# Substitutions in a nanobody directed at a bacterial SCP orthologue domain

The target was a bacterial SCP orthologue domain-containing protein from Actinomycetes, possibly a single domain of it. The modelled site was largely helical, mixing small nonpolar side chains with charged and polar ones, and extended into nearby loops. The binder was a nanobody (VHH). Every judgement of binding below rests on the scoring of predicted structures, so neither structures nor outcomes were measured.

Target sequence: MARRRIDPGEGELALAAWQRGEATPAQVRTAVRYGLQTLADRAPGTSVEVRVPPAGVVQVIEGPRHTRGTPPNVVETNPDTFLALATGQTSWPDAVGSGAVTASGSRANLTGWLPLWP

Starting nanobody: EVQLVESGGGLVQPGGSLRLSCAASGFTFSDYFMSWVRQAPGKGLEWVAVITNKYGATDYVDSVKGRFTISRDNAKKSLYLQMNSLRAEDTAVYYCARISLGLERGGRGGFDVRGQGTLVTVSS

Numbering runs sequentially along each chain and follows no antibody scheme. Initially, the binder's CDR1 and CDR2 loops lay against target Pro8, Gly9, Glu12, Leu13 and Ala16, while CDR3 reached Gln19, Arg20, Thr87 and Gln89. Each step made two substitutions in the baseline, the best binder design up to that point.

1. Phenylalanine 33, resting on target Glu12 and Ala16, was changed to tyrosine, and glycine 106, which had no lasting contact, to serine. Introducing these substitutions increased the predicted affinity, and both entered the baseline. Tyr33 kept the same partners and Ser106 acquired none, so the contacts did not explain the gain.

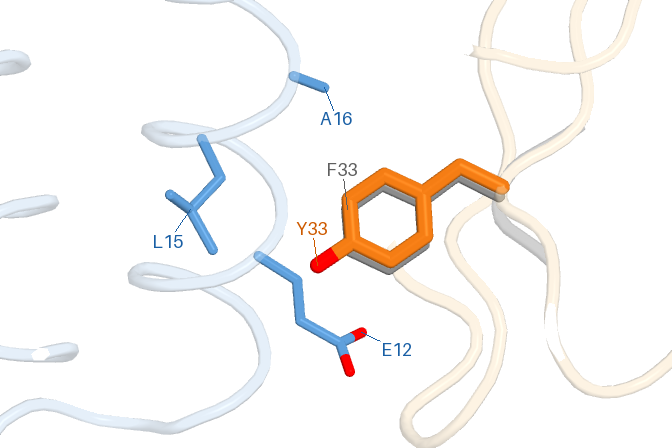
Phenylalanine 33 to tyrosine beside target Glu12, Leu15 and Ala16, with the old side chain gray, the new one orange and target residues blue. These views use one predicted model apiece and draw its polar contacts as dashes; a bond that most other predictions lack is treated as absent in the text.

2. In CDR3, arginine 105, which grazed the target loop from Gly88 to Ser91, was changed to asparagine, and phenylalanine 111, lying against target Arg20, to tryptophan. After this, the binder was expected to bind more loosely, and the baseline stood. Asn105 had no stable partner and Trp111 only brushed Arg20, but the loss could not be assigned to either.

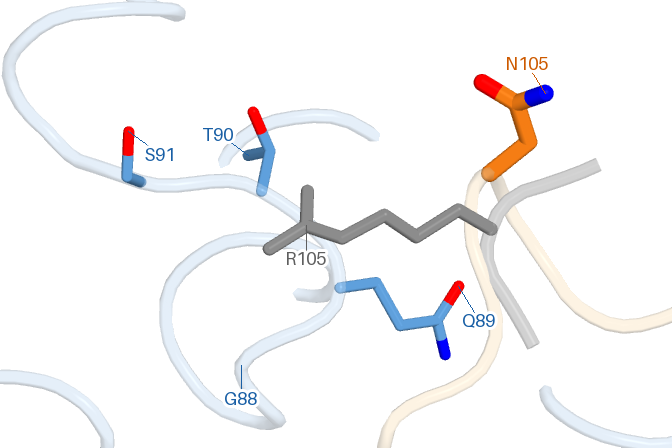
Arginine 105 to asparagine, with target Gly88, Gln89, Thr90 and Ser91.

3. In CDR2, valine 50, seated on target Ala16, was changed to phenylalanine, and glycine 56, at the fringe of target Glu12, to tyrosine. The computed result was a large loss of binding relative to the baseline. No reliable binding arrangement emerged. Either ring may have been too bulky, and replacing glycine could also have strained the loop.

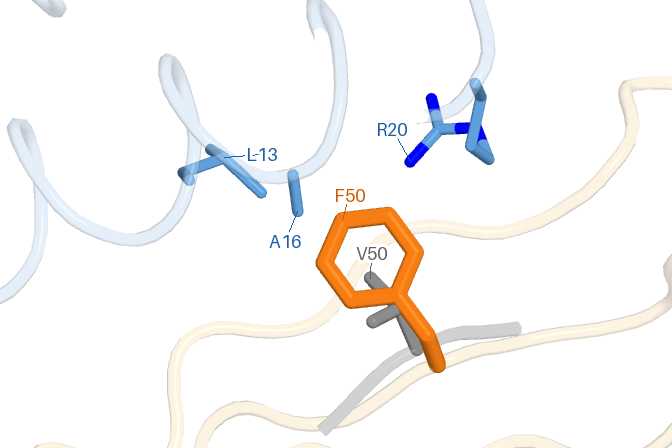
Valine 50 to phenylalanine, with target Leu13, Ala16 and Arg20.

4. Threonine 52 was changed to leucine and tyrosine 55 to methionine. Both original CDR2 residues packed against and hydrogen-bonded to target Glu12, Tyr55 through its backbone, and Tyr55 also covered target Pro8. The modelled variant engaged the target far less strongly than the baseline did and could not be placed with confidence. Loss of the threonine hydroxyl, or of a ring suited to lying on proline, may have been responsible.

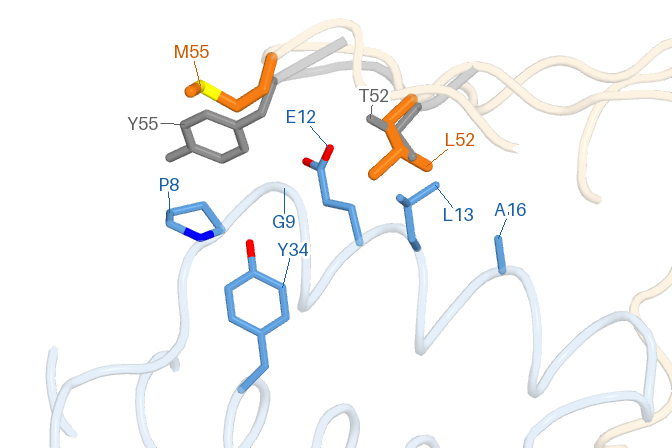
Threonine 52 to leucine and tyrosine 55 to methionine, overlaid on the baseline pose near target Pro8, Glu12 and Leu13.

5. Valine 50, on target Ala16, was again changed to phenylalanine, now alongside glutamate 104 to threonine in CDR3, where the glutamate lightly touched target Gln19 and Gln89. This variant was predicted to be a far weaker binder than the baseline, with no dependable placement. A second large loss with Phe50 suggested limited room over Ala16, although that substitution was never tested alone.

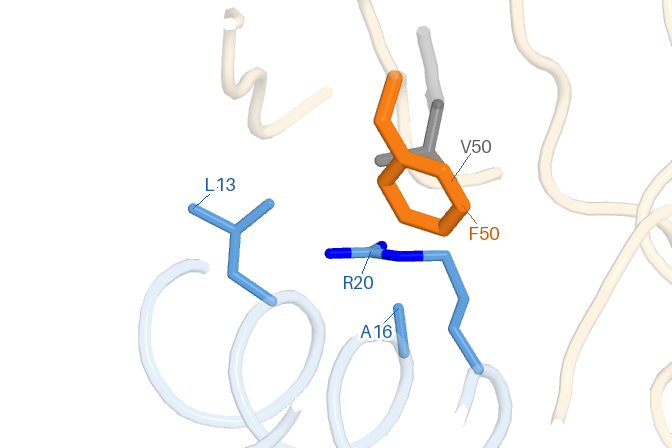
Valine 50 to phenylalanine beside target Leu13, Ala16 and Arg20.

6. Threonine 52, hydrogen-bonded to target Glu12, was changed to lysine, and isoleucine 99 in CDR3, packed against target Gln19, to tyrosine. Introducing the pair sharply decreased the predicted affinity and left the complex undefined. Lysine might complement glutamate in charge, but either larger side chain could have crowded the interface.

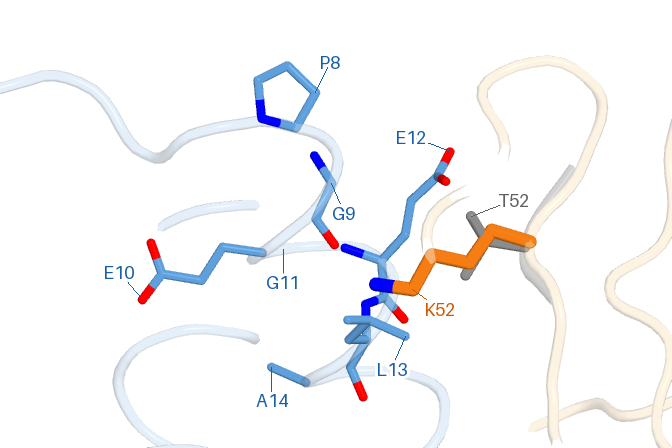
Threonine 52 to lysine, overlaid on the baseline pose along target Pro8 to Ala14.

7. Tyrosine 33, against target Glu12 and Ala16, was changed to histidine, and arginine 105, skimming target Gly88 to Ser91, to asparagine. Afterwards the binder was expected to bind much more loosely, and its position was uncertain. Since Asn105 had accompanied a milder loss in step 2, the smaller, more polar histidine ring was a plausible contributor.

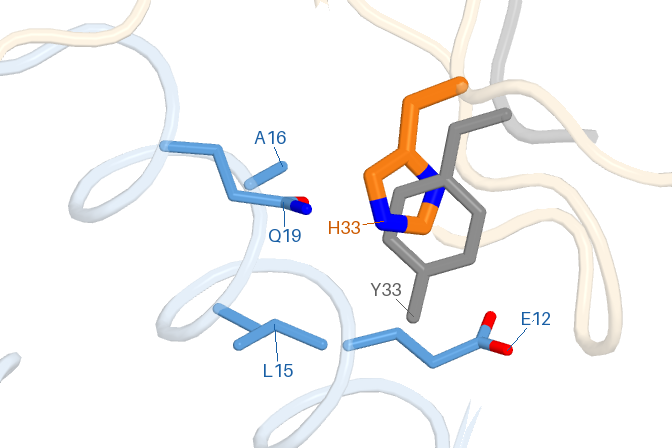
Tyrosine 33 to histidine, with target Glu12, Leu15, Ala16 and Gln19.

8. In CDR3, serine 100, in faint contact with target Gln19, was changed to alanine, and phenylalanine 111, against target Arg20, to glutamine. The result was a predicted gain in binding, and both substitutions were carried forward. Ala100 still only grazed Gln19 and Gln111 made no persistent contact, but the backbone of binder Gly102 gained a hydrogen bond to Gln19. The loop may have settled more favorably, and the ring at 111 appeared dispensable.

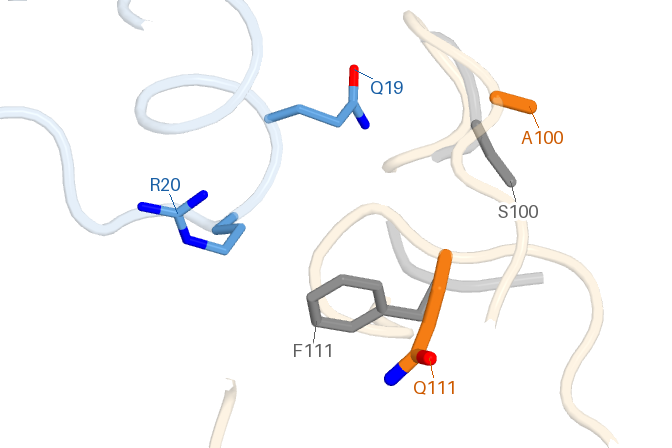
Serine 100 to alanine and phenylalanine 111 to glutamine, with target Gln19 and Arg20.

9. Aspartate 59 in CDR2, lying against target Leu13, was changed to leucine, and glutamate 104, brushing target Gln19 and Gln89, to tyrosine. In the model, the variant engaged the target far less strongly than the baseline did. Both substitutions exchanged a negative charge for greater hydrophobicity, but without a trustworthy structure the cause remained unresolved.

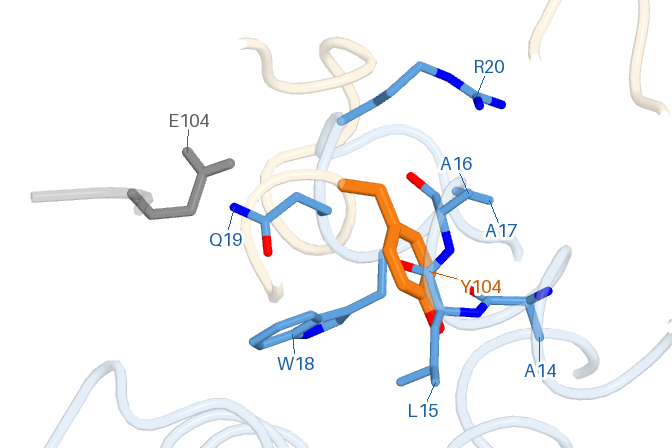
Glutamate 104 to tyrosine, overlaid on the baseline pose along target Ala14 to Arg20.

10. Tyrosine 33, on target Glu12 and Ala16, was changed to tryptophan, and glutamate 104, at the edge of target Gln19 and Gln89, to serine. This variant was computed to be a weaker binder than the baseline. Trp33 additionally reached target Leu15, while Ser104 kept the same light contacts. Backbone hydrogen bonding to Gln19 shifted from binder Gly102 to Ala100 and Leu101. Binder Thr52 lost its packing with target Leu13, and Tyr55 its bond to Glu12, suggesting that the larger ring displaced CDR2.

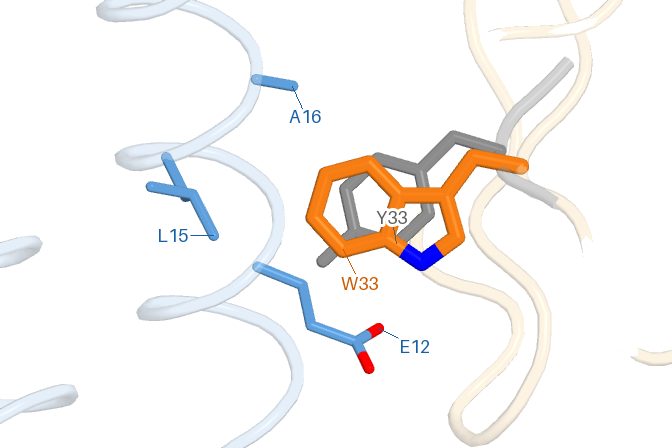
Tyrosine 33 to tryptophan, with target Glu12, Leu15 and Ala16.

11. Starting from the same contacts, tyrosine 33 and glutamate 104 were each changed to asparagine. Introducing them greatly decreased the predicted affinity. Asn33 merely grazed target Ala16 and Gln19, and Asn104 target Gly88. Binder Ile99 and Gln111 now met target Arg20, but Leu101 lost its packing with target Leu15 and Gln19, and Gly102 its hydrogen bond. The ring at 33 may therefore have helped support CDR3 as well as covering the helix.

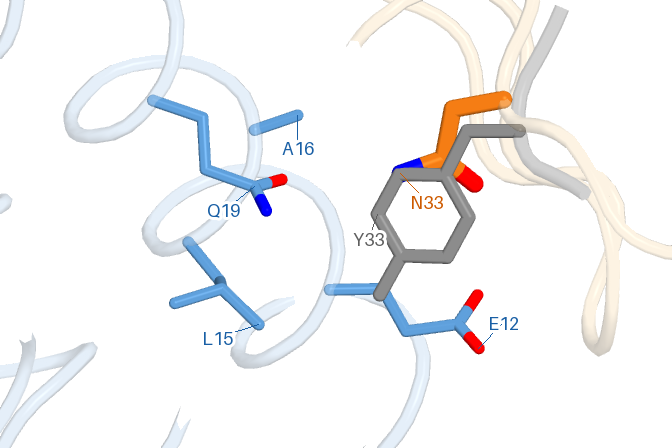
Tyrosine 33 to asparagine, with target Glu12, Leu15, Ala16 and Gln19.

12. Aspartate 31 in CDR1, which had no regular target partner, was changed to serine, and glutamate 104, lightly touching target Gln19 and Gln89, to glycine. After these substitutions the binder was expected to bind more tightly, and it became the baseline. Ser31 stayed out of contact and Gly104 only brushed Gln19. Elsewhere, binder Val50 gained packing with target Ala16 and Ile99 with Gln19, and the Ala100 backbone bonded to Gln19, although Thr52 lost target Leu13. Glycine's flexibility or the reduced negative charge may have allowed a closer fit.

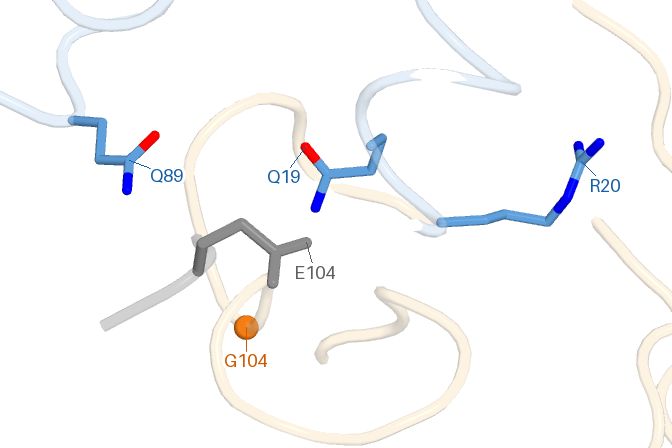
Glutamate 104 to glycine, with target Gln19, Arg20 and Gln89.

13. Threonine 52, bonded to target Glu12, was changed to serine, and tyrosine 55, over target Pro8 and Glu12, to asparagine. The outcome was a large predicted loss relative to the baseline, with no well-defined complex. Serine retains a hydroxyl, so polarity alone seemed insufficient, and the threonine methyl, the tyrosine ring or both probably mattered.

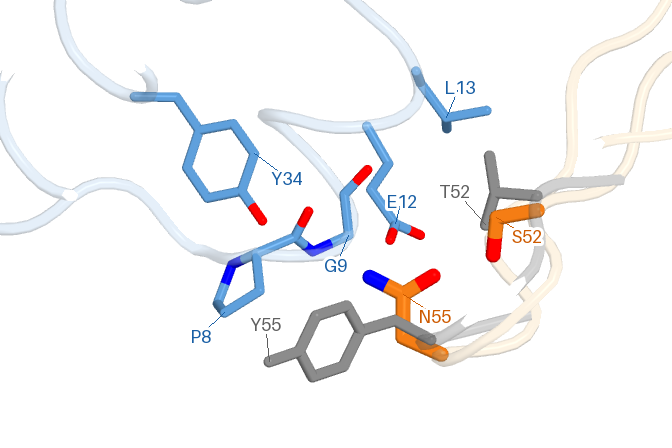
Threonine 52 to serine and tyrosine 55 to asparagine, overlaid on the baseline pose near target Pro8, Glu12 and Leu13.

14. Valine 50, on target Ala16, and aspartate 59, on target Leu13, were each changed to isoleucine. The modelled variant engaged the target much less strongly than the baseline did and lacked a reliable orientation. Even one added carbon may have crowded position 50, though a nonpolar residue at 59 had also accompanied the loss in step 9.

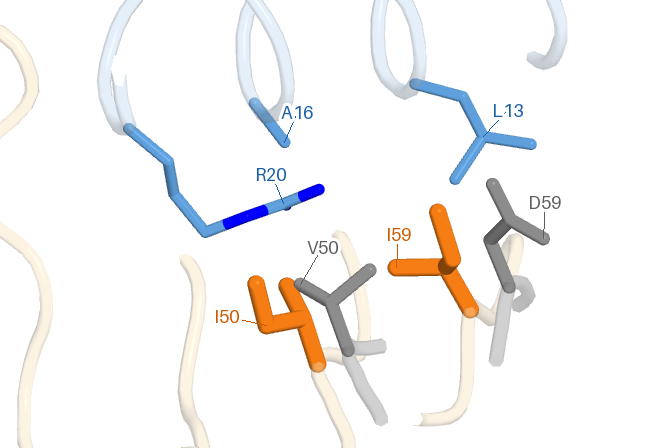
Valine 50 to isoleucine and aspartate 59 to isoleucine, with target Leu13, Ala16 and Arg20.

15. Threonine 52, bonded to target Glu12, was changed to lysine, and tyrosine 55, against target Pro8 and Glu12, to arginine. This variant was predicted to be a far weaker binder than the baseline, and no credible arrangement was found. Positive charge near Glu12 apparently could not replace the fit of the original side chains.

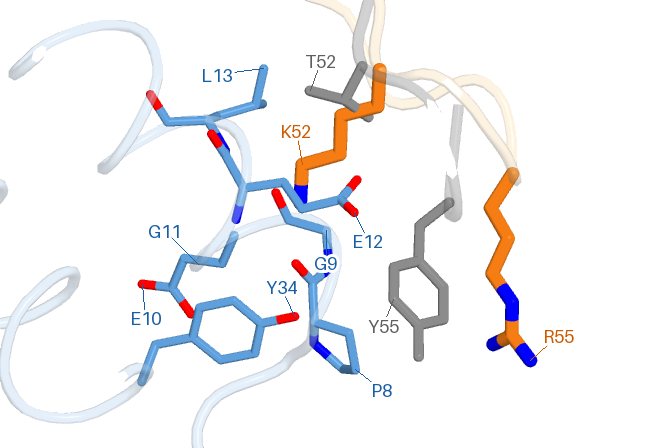
Threonine 52 to lysine and tyrosine 55 to arginine, overlaid on the baseline pose near target Pro8 to Leu13 and Tyr34.

The best design overall came from step 12. It carried Ser31, Tyr33, Ala100, Gly104, Ser106 and Gln111, had a confidently modelled interface, and was predicted to bind far better than the starting nanobody.

Final nanobody: EVQLVESGGGLVQPGGSLRLSCAASGFTFSSYYMSWVRQAPGKGLEWVAVITNKYGATDYVDSVKGRFTISRDNAKKSLYLQMNSLRAEDTAVYYCARIALGLGRSGRGGQDVRGQGTLVTVSS

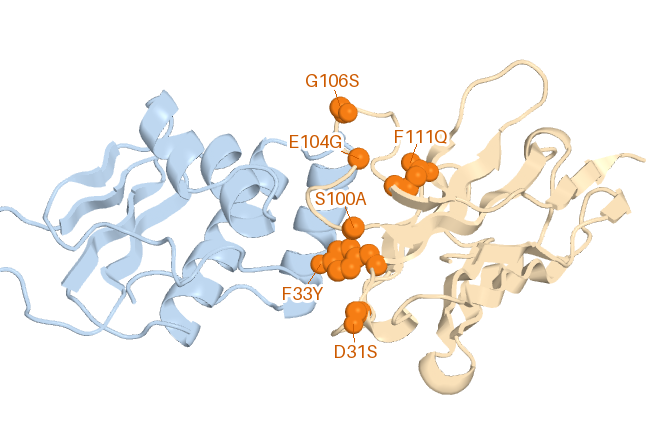
The final complex, with the target pale blue, the binder pale orange and side chains that differ from the start shown as orange spheres.

Taken together, the predictions favored a binder that fitted closely against the target's helical surface, although paired substitutions left each individual preference an inference. Binder position 33 suited tyrosine or phenylalanine over target Glu12 and Ala16, whereas variants with histidine, asparagine or tryptophan fared worse. In CDR2, the favored set was a compact hydrogen-bonding threonine at 52 for target Glu12, an aromatic tyrosine at 55 for Pro8, a small valine at 50 for Ala16, and alanine at 57 and aspartate at 59 beside Leu13. Framework Trp47 supplied packing against target Arg20.

For CDR3, the predictions favored a loop gathered around target Gln19, with nonpolar packing from binder Ile99 and Leu101 and backbone hydrogen bonds from Ala100, Gly102, Leu103 and Gly110. Binder Arg105 lay against target Trp18 and Gln19 and bonded to the Trp18 backbone. Small residues at 100 and 104 accompanied predicted gains, and no ring was needed at 111. The models argued against added bulk at 50, nonpolar replacements at 59, asparagine at 105, and exchanging the threonine and tyrosine at 52 and 55 for aliphatic, smaller polar or positively charged residues.